# A helical minibinder against RlpA

A tryptophan sits on a strand of RlpA, a bacterial endolytic peptidoglycan transglycosylase, with loops bearing lysines and a tyrosine nearby. This surface is the target for a 63-residue minibinder.

Target sequence: MKNLLITLVTMTATMTTAVSAHANIASWYGGKFHGKRTASGEIFNQHGLTVASNTHKLGSKLKVTNRANGKSVIVRVTDRGGFAKYGRTLDLSKGAFQKIASLGTGAIKVDIEKLH

Starting binder: MSEEARRLRRAMRRRLREAGDVTEIDLEVVEELADRLASGDATAREVYGQFRAYLEVRREQRQ

The two are predicted to dock like this:
Amino acid sequence: MKNLLITLVTMTATMTTAVSAHANIASWYGGKFHGKRTASGEIFNQHGLTVASNTHKLGSKLKVTNRANGKSVIVRVTDRGGFAKYGRTLDLSKGAFQKIASLGTGAIKVDIEKLH
Amino acid sequence: MSEEARRLRRAMRRRLREAGDVTEIDLEVVEELADRLASGDATAREVYGQFRAYLEVRREQRQ
């Protein structure tokens, strides 16, 4: 009797881990780009809350959630290119990344929600 | 380029060769990441973390 219930709970847990087929990866950049004009025309501030993306419209806002800890940050898409041109990668400003992860992780798996 | 950045670039290229089917895109990523270290924008640990994430994206795109 008890062993059957444990097996059912285990099966349920494993099914939830198969929900996402493709995760987005978020990395970060800063340093040498600080103070330079972005694709949107805005001046890059590595401490601001912005993101480079090759797939999302410039000026749009994204809620980016770190899958490992559930922390989120809202960022404005201001730029193209860089690491973002390779696959399903976002390139967060240094400041935005630090809201949801240690810089030392280098990159994280994220969920993306388009806000507007 | 600093010796540390050149050493990291060689290590990343070696990992790509071991993964197989190295592309021009792979090599561009390695050069960009090595430049982040050489310019002082990121530490070796931070750059290597970004490289591992790239390898994960690369592997997923091949599935």
């Amino acid at each position: 009797m008890k062993n059957l219930l444990i097996t059912l709970v285990t099966m349920t847990a494993t099914m939830t881990t198969a929900v996402s087929a493709h995760a987005n990866i978020a990395s970060w950049y800063g340093g040498k780009f600080h103070g330079k004009r972005t694709a949107s025309g805005e001046i890059f501030n590595q401490h601001g809350l912005t993101v480079a993306s090759n797939t999302h419209k410039l000026g749009s806002k994204l809620k980016v959630t770190n899958r490992a800890n559930g922390k989120s940050v809202i960022v404005r898409v201001t730029d193209r290119g860089g690491f973002a041109k390779y696959g399903r990668t976002l390139d967060l400003s240094k400041g935005a990344f630090q809201k949801i992860a240690s810089l030392g992780t280098g990159a994280i798996k994220v969920d993306i929600e388009k806000l507007h | 380029m600093s010796e540390e950045a050149r050493r990291l670039r060689r290590a990343m290229r070696r990992r790509l060769r071991e993964a197989g089917d190295v592309t021009e895109i792979d090599l561009e990523v390695v050069e960009e990441l090595a430049d982040r270290l050489a310019s002082g924008d990121a530490t070796a640990r931070e750059v290597y973390g970004q490289f591992r994430a790239y390898l994960e994206v690369r592997r997923e795109q091949r599935q």

Every structure and binding outcome here is a model's prediction, and none comes from an assay. Each variant is compared with the running best, initially the starting binder, whose second and third helices and connecting loop face RlpA.

## Helices 2 and 3

Problem: What does I25E+D35H+A53R do across the two helices?

Solution: It ranks worse, with no reliable pose. Binder I25 had rested on target Y86, and D35 had formed a salt bridge with target K32. Charging the first, neutralizing the second or enlarging A53 beside target A107 could each be responsible.

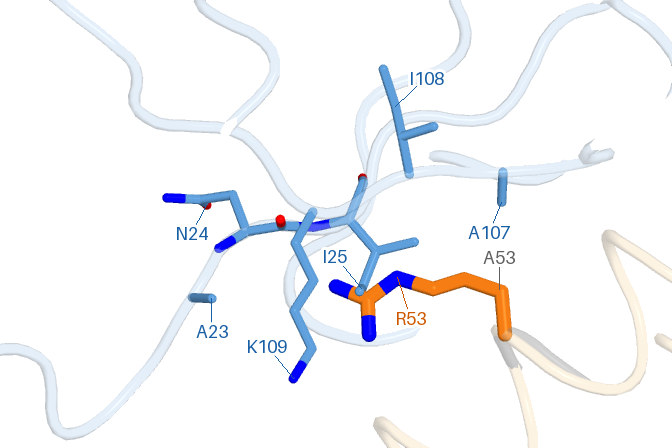
A53R near target I25 and A107, with the old side chain gray, the new one orange and target residues blue. In every panel, a dashed line is a polar contact in that particular model; the discussion ignores those that don't recur across predictions.

Problem: How does R45K+Q61V fare at the ends of helix 3?

Solution: Predicted affinity is essentially unchanged, so the starting design stays. Both binder positions only graze RlpA before and after, 45 at target G104 and 61 around target R88, which may explain the tolerance. Binder E28 loses its hydrogen bond to target Y86 without an evident net cost.

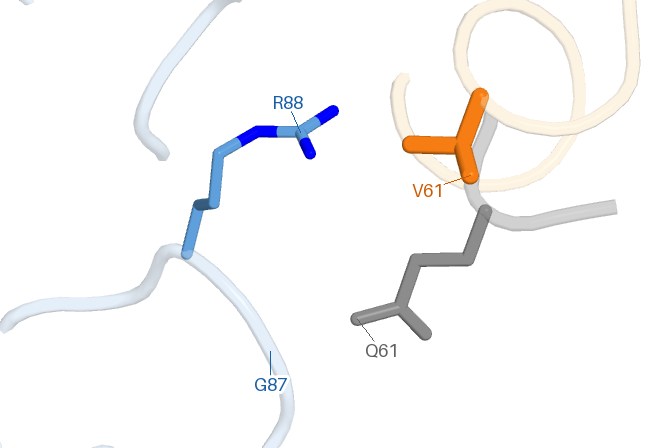
Q61V beside target G87 and R88.

Problem: What about E32L+V57A+E60R?

Solution: This variant ranks worse and cannot be placed confidently. Alanine may be too short to reproduce binder V57's packing on target I25. Binder E32 and E60 had only faint contacts, though arginine at 60 would bring a like charge near target K109.

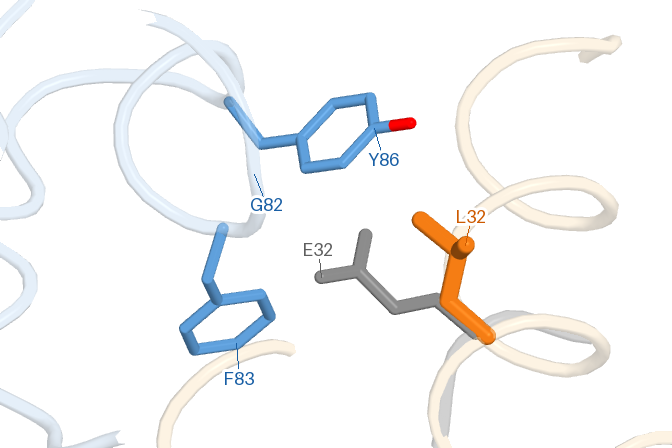
E32L with target G82, F83 and Y86.

## Along helix 3

Problem: What follows from the neighboring replacements E56L+V57I?

Solution: Predicted affinity increases greatly, making this the running best. Binder 56 gives up its salt bridge to target K109, while I57, one carbon larger than valine, keeps target I25 and also reaches G87. Binder Q50 gains a hydrogen bond to target S27 and packing on W28, and binder A53 settles against target G106.

Some contacts disappear, including binder R36's salt bridge to target D91. Helix 3 may simply sit better, but neither replacement can take sole credit.

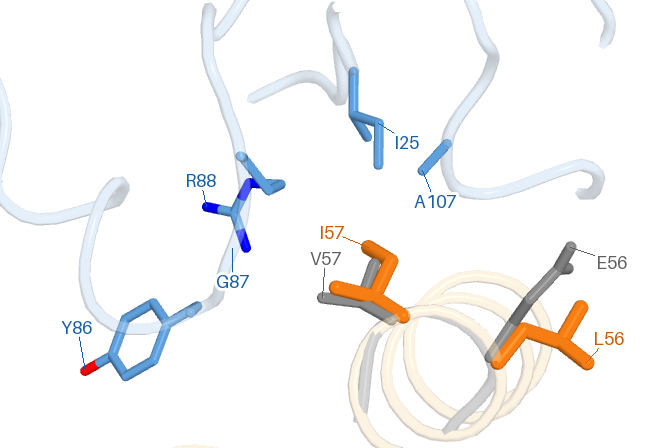
V57I and E56L, with target I25, Y86 and G87.

Problem: How does E46S+I57F compare?

Solution: It ranks far worse, and the model finds no convincing pose. Serine lacks the reach that lets binder E46 lie against target W28 and L103. A phenyl ring may also fit poorly where binder I57 meets target I25 and G87.

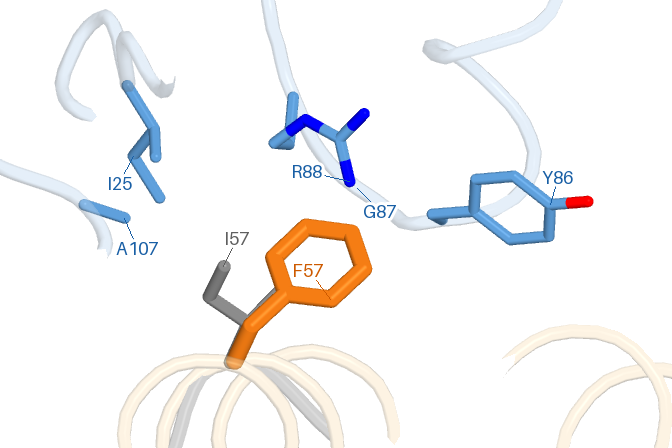
I57F near target I25, Y86 and G87.

## Helix 2 and the connecting loop

Problem: What happens with E28R+R36E+Q61N?

Solution: Predicted affinity decreases sharply, and the pose becomes uncertain. In the running best, binder E28 forms a salt bridge with target K85 and a hydrogen bond with Y86, so arginine could turn attraction into repulsion. Binder R36 and Q61 only brush the target, making E28R the leading suspect, though an unproven one.

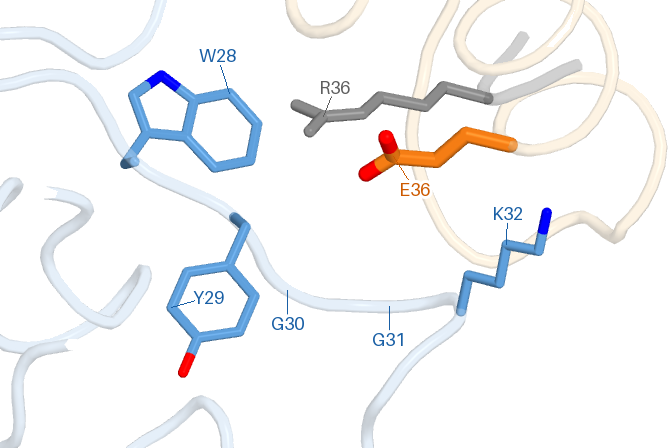
R36E near target W28 and Y29.

Problem: Where does D41E+I57L land?

Solution: It ranks far worse, with no dependable pose. In the binder's loop, D41 nestles against target G31 and K32 and hydrogen-bonds to the K32 backbone. An extra methylene could spoil that geometry, just as leucine's different branching could upset binder 57's packing on target I25.

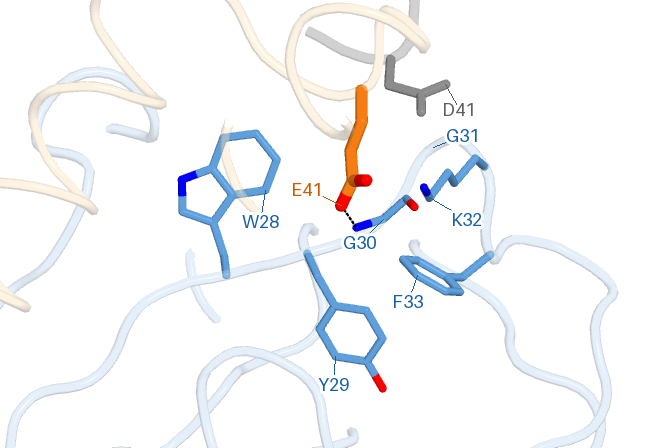
D41E beside target G31 and K32.

## Opposite the tryptophan

Problem: What does Q50D do alone, midway along helix 3?

Solution: Predicted affinity decreases steeply, and no clear pose remains. Binder Q50 hydrogen-bonds to target S27 and the W28 backbone while packing against W28 and G106. Aspartate is shorter, charged and lacks the amide's hydrogen-bond donor, so it probably cannot do the same jobs.

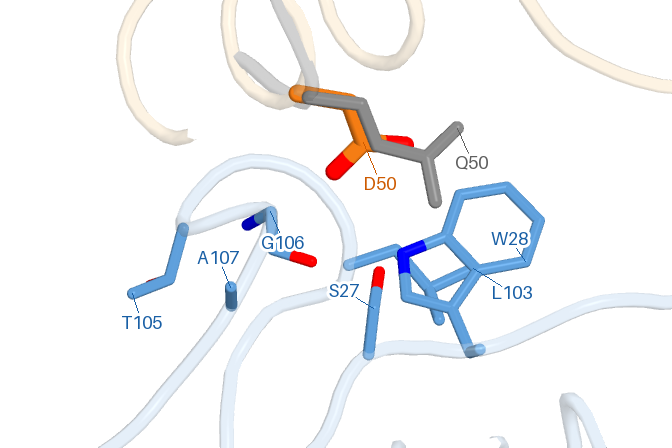
Q50D among target S27, W28 and G106.

Problem: How does the hydrophobic pair R36V+E46I fare?

Solution: The variant ranks far worse and lacks a trustworthy pose. Binder R36 made little contact, whereas E46 lay against target W28 and L103. Isoleucine might seem suited to those neighbors, but it may not mimic glutamate's flexible, unbranched stem. Its effect cannot be separated from that of R36V.

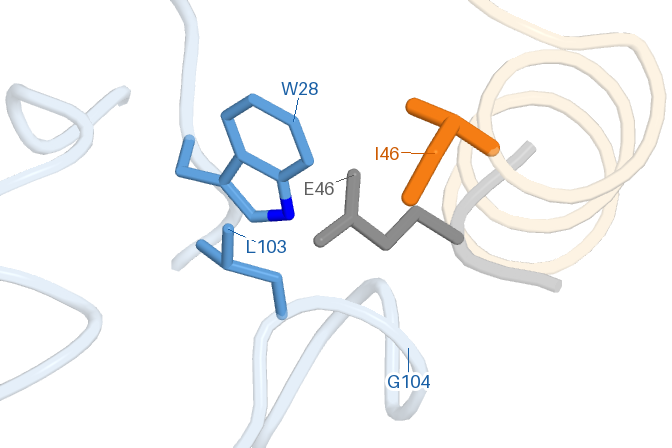
E46I with target W28 and L103.

## Helix 2 and the start of helix 3

Problem: What comes of adding three acids with L27E+S39D+L56E?

Solution: It ranks better and becomes the running best. Binder D39 now grazes target K32, while positions 27 and 56 have no stable contact before or after, and binder E28 loses its packing on target Y86. These contacts explain little, though extra negative charge may suit a lysine-rich site. With glutamate back at 56, leucine there looks dispensable.

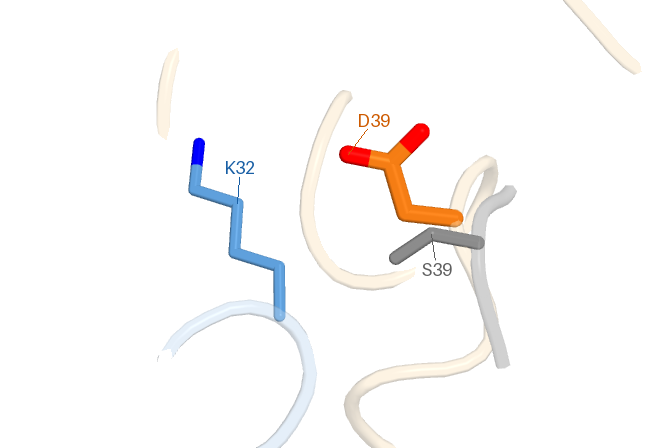
S39D near target K32.

Problem: Does R45T change anything?

Solution: The ranking holds about level, and the running best is retained. Binder R45 skimmed target S102, and threonine skims G104 instead. The position appears too peripheral for its length or charge to matter much.

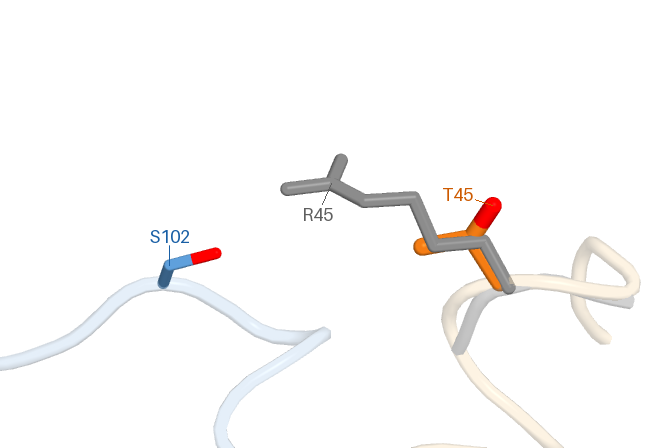
R45T with target S102.

## The polar side chains

Problem: What is the effect of E28D+E46A?

Solution: Predicted affinity decreases heavily, with no confident placement. Aspartate keeps binder E28's charge but may fall short of target K85 and Y86. Alanine removes most of the side chain that binder E46 laid on target W28 and L103.

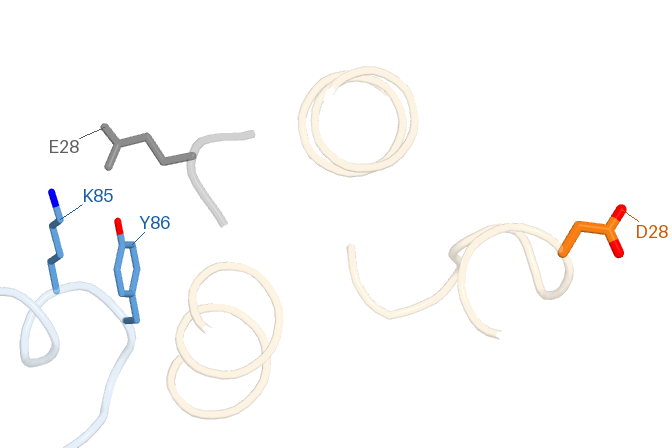
E28D beside target K85 and Y86.

Problem: And V29L+Q50E+Q61L?

Solution: This combination ranks far worse. The binder takes a different pose, in which none of the three positions holds a lasting contact. Glutamate matches binder Q50's length but cannot donate hydrogen bonds as its amide can, and leucine may crowd target Y86 where binder V29 had packed.

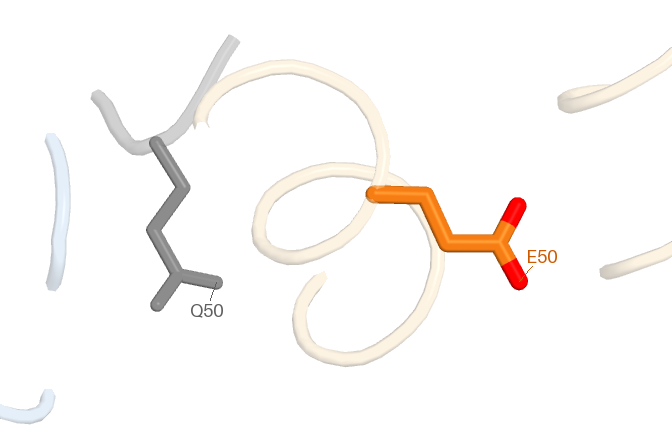
A close-up of Q50E on the binder.

Problem: What does E46A do by itself?

Solution: It too ranks far worse and leaves the pose unresolved. This isolates binder E46 as important, probably through its packing on target W28 and L103. It also means the E28D+E46A result says little about aspartate at binder 28.

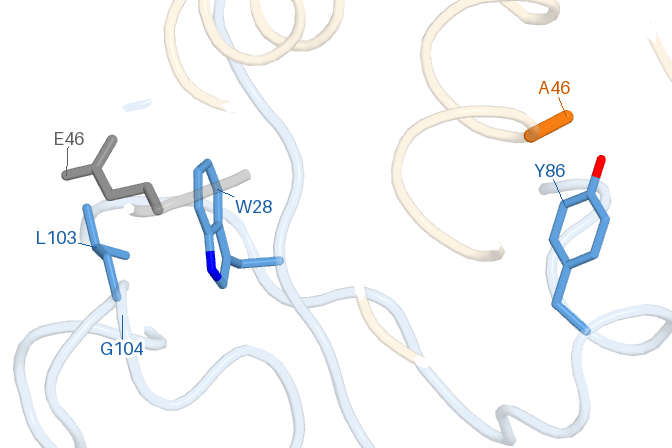
E46A near target W28, L103 and G104.

Problem: How do the conservative replacements I25L+E28Q+D41N perform?

Solution: Predicted affinity decreases substantially. Binder L25 still packs on target K85 and Y86, but Q28 loses the salt bridge and hydrogen bond to that pair. Binder N41 lets go of target K32 and bonds to the G31 backbone instead. A new hydrogen bond from binder E32 to target Y86 does not compensate, suggesting that one or both lost charges matter.

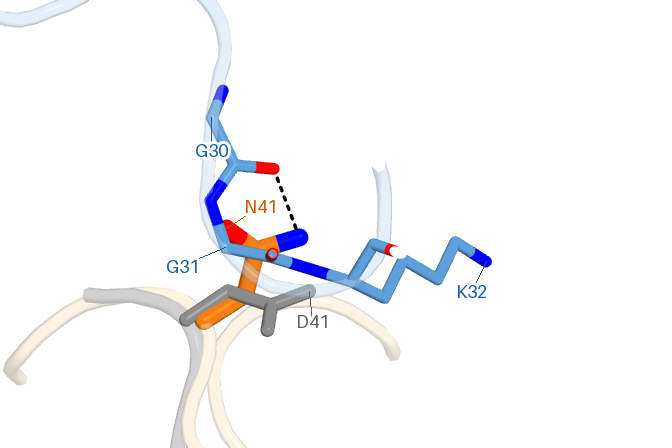
D41N beside target G30, G31 and K32.

## Helix 3, the loop and the tyrosine

Problem: What does I57Y+E60S do near the end of helix 3?

Solution: It ranks far worse. Binder 57 trades target I25 for Y86 while keeping G87, and serine forfeits binder E60's salt bridge to target K109. Binder A53 also comes off target G106, hinting that the large ring may displace the helix.

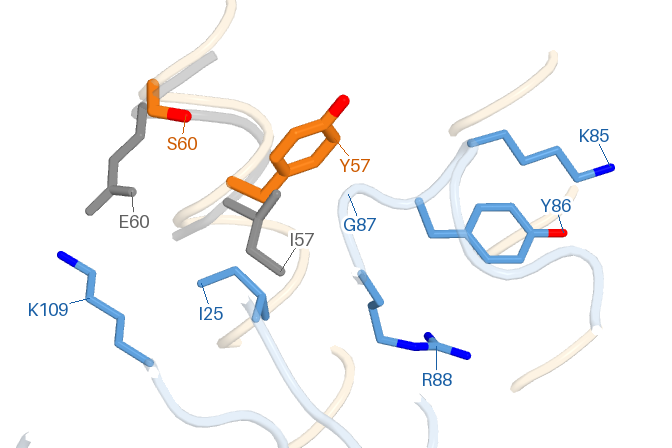
I57Y and E60S, with target I25, Y86, G87 and K109.

Problem: What about A53D alone?

Solution: Predicted affinity decreases markedly, and the model cannot settle on a pose. Binder A53's methyl group lies against target G106 and A107. This snug spot probably offers neither room for a larger side chain nor a partner for a charge.

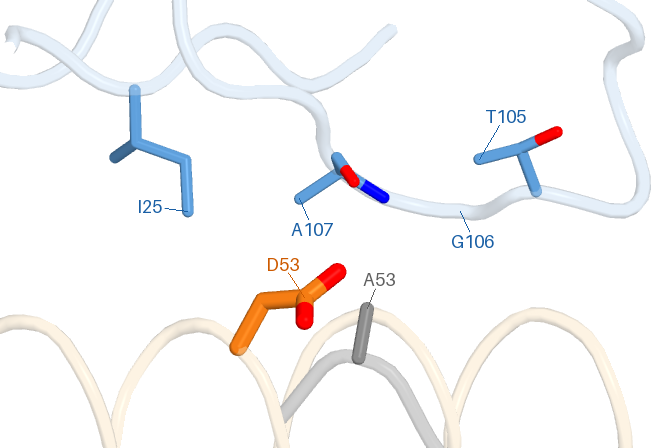
A53D next to target G106 and A107.

Problem: How does D41Y+E60D turn out?

Solution: The pair ranks far worse, without a credible pose. Tyrosine puts a bulky ring where binder D41 fitted against target G31 and K32. Aspartate at binder 60 may also be too short for the salt bridge to target K109.

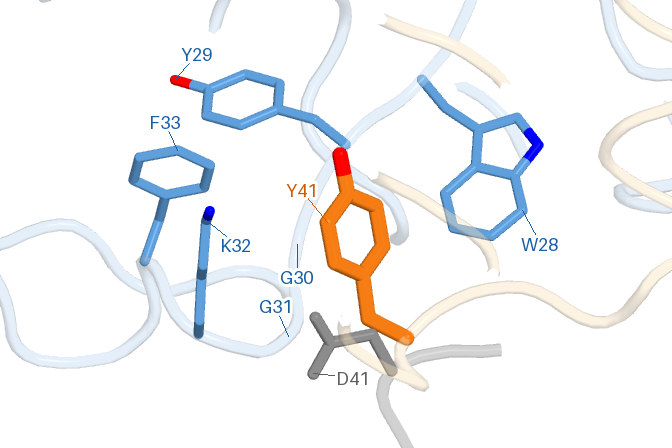
D41Y near target G31, K32 and F33.

Problem: What does V29A do on helix 2?

Solution: Predicted affinity increases, and this becomes the running best. Alanine still packs on target Y86, and binder D39 now forms a salt bridge with target K32. The smaller side chain may let the helix sit more comfortably, and alanine also favors helices more than valine does.

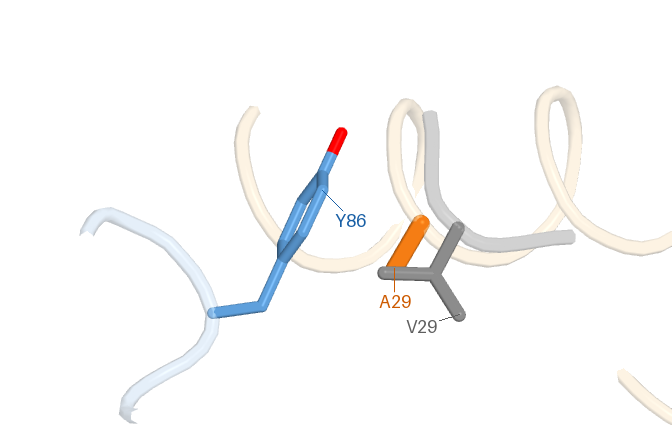
V29A beside target Y86.

## The whole interface

The V29A variant is the best overall, ranking far better than the start with a confidently predicted interface. It carries L27E+V29A+S39D+V57I.

Final binder: MSEEARRLRRAMRRRLREAGDVTEIDEEAVEELADRLADGDATAREVYGQFRAYLEIRREQRQ

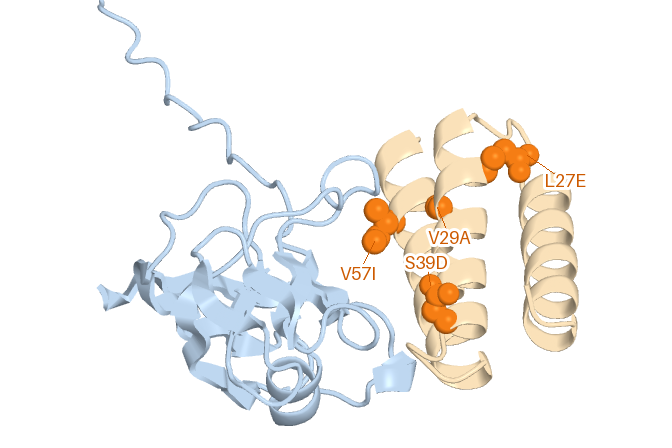
The final complex, with the target pale blue, the binder pale orange and side chains that differ from the start as orange spheres.

The predictions favor a closely fitted helix 3. Single replacements give the clearest evidence: binder E46 for packing on target W28 and L103, Q50 for hydrogen bonds to target S27 and the W28 backbone, and small A53 against target G106 and A107. Isoleucine is favored at binder 57, against target I25 and G87, although it was only ever changed alongside other positions.

Around target Y86, the preferred arrangement has binder I25, Y54 and a small A29 packing on the ring, with E28 and E32 supplying hydrogen bonds. Acids meet the target's lysines: binder E28 at K85, D39 and D41 at K32, and E60 at K109. Support for these acids comes from contacts and combined replacements, so their individual worth is less certain.

Binder 45 tolerates change. Elsewhere, the predictions argue against trimming E46, putting an acid at 50 or 53, and, more tentatively, placing an aromatic ring at 57 or altering the length or charge of E28 and D41.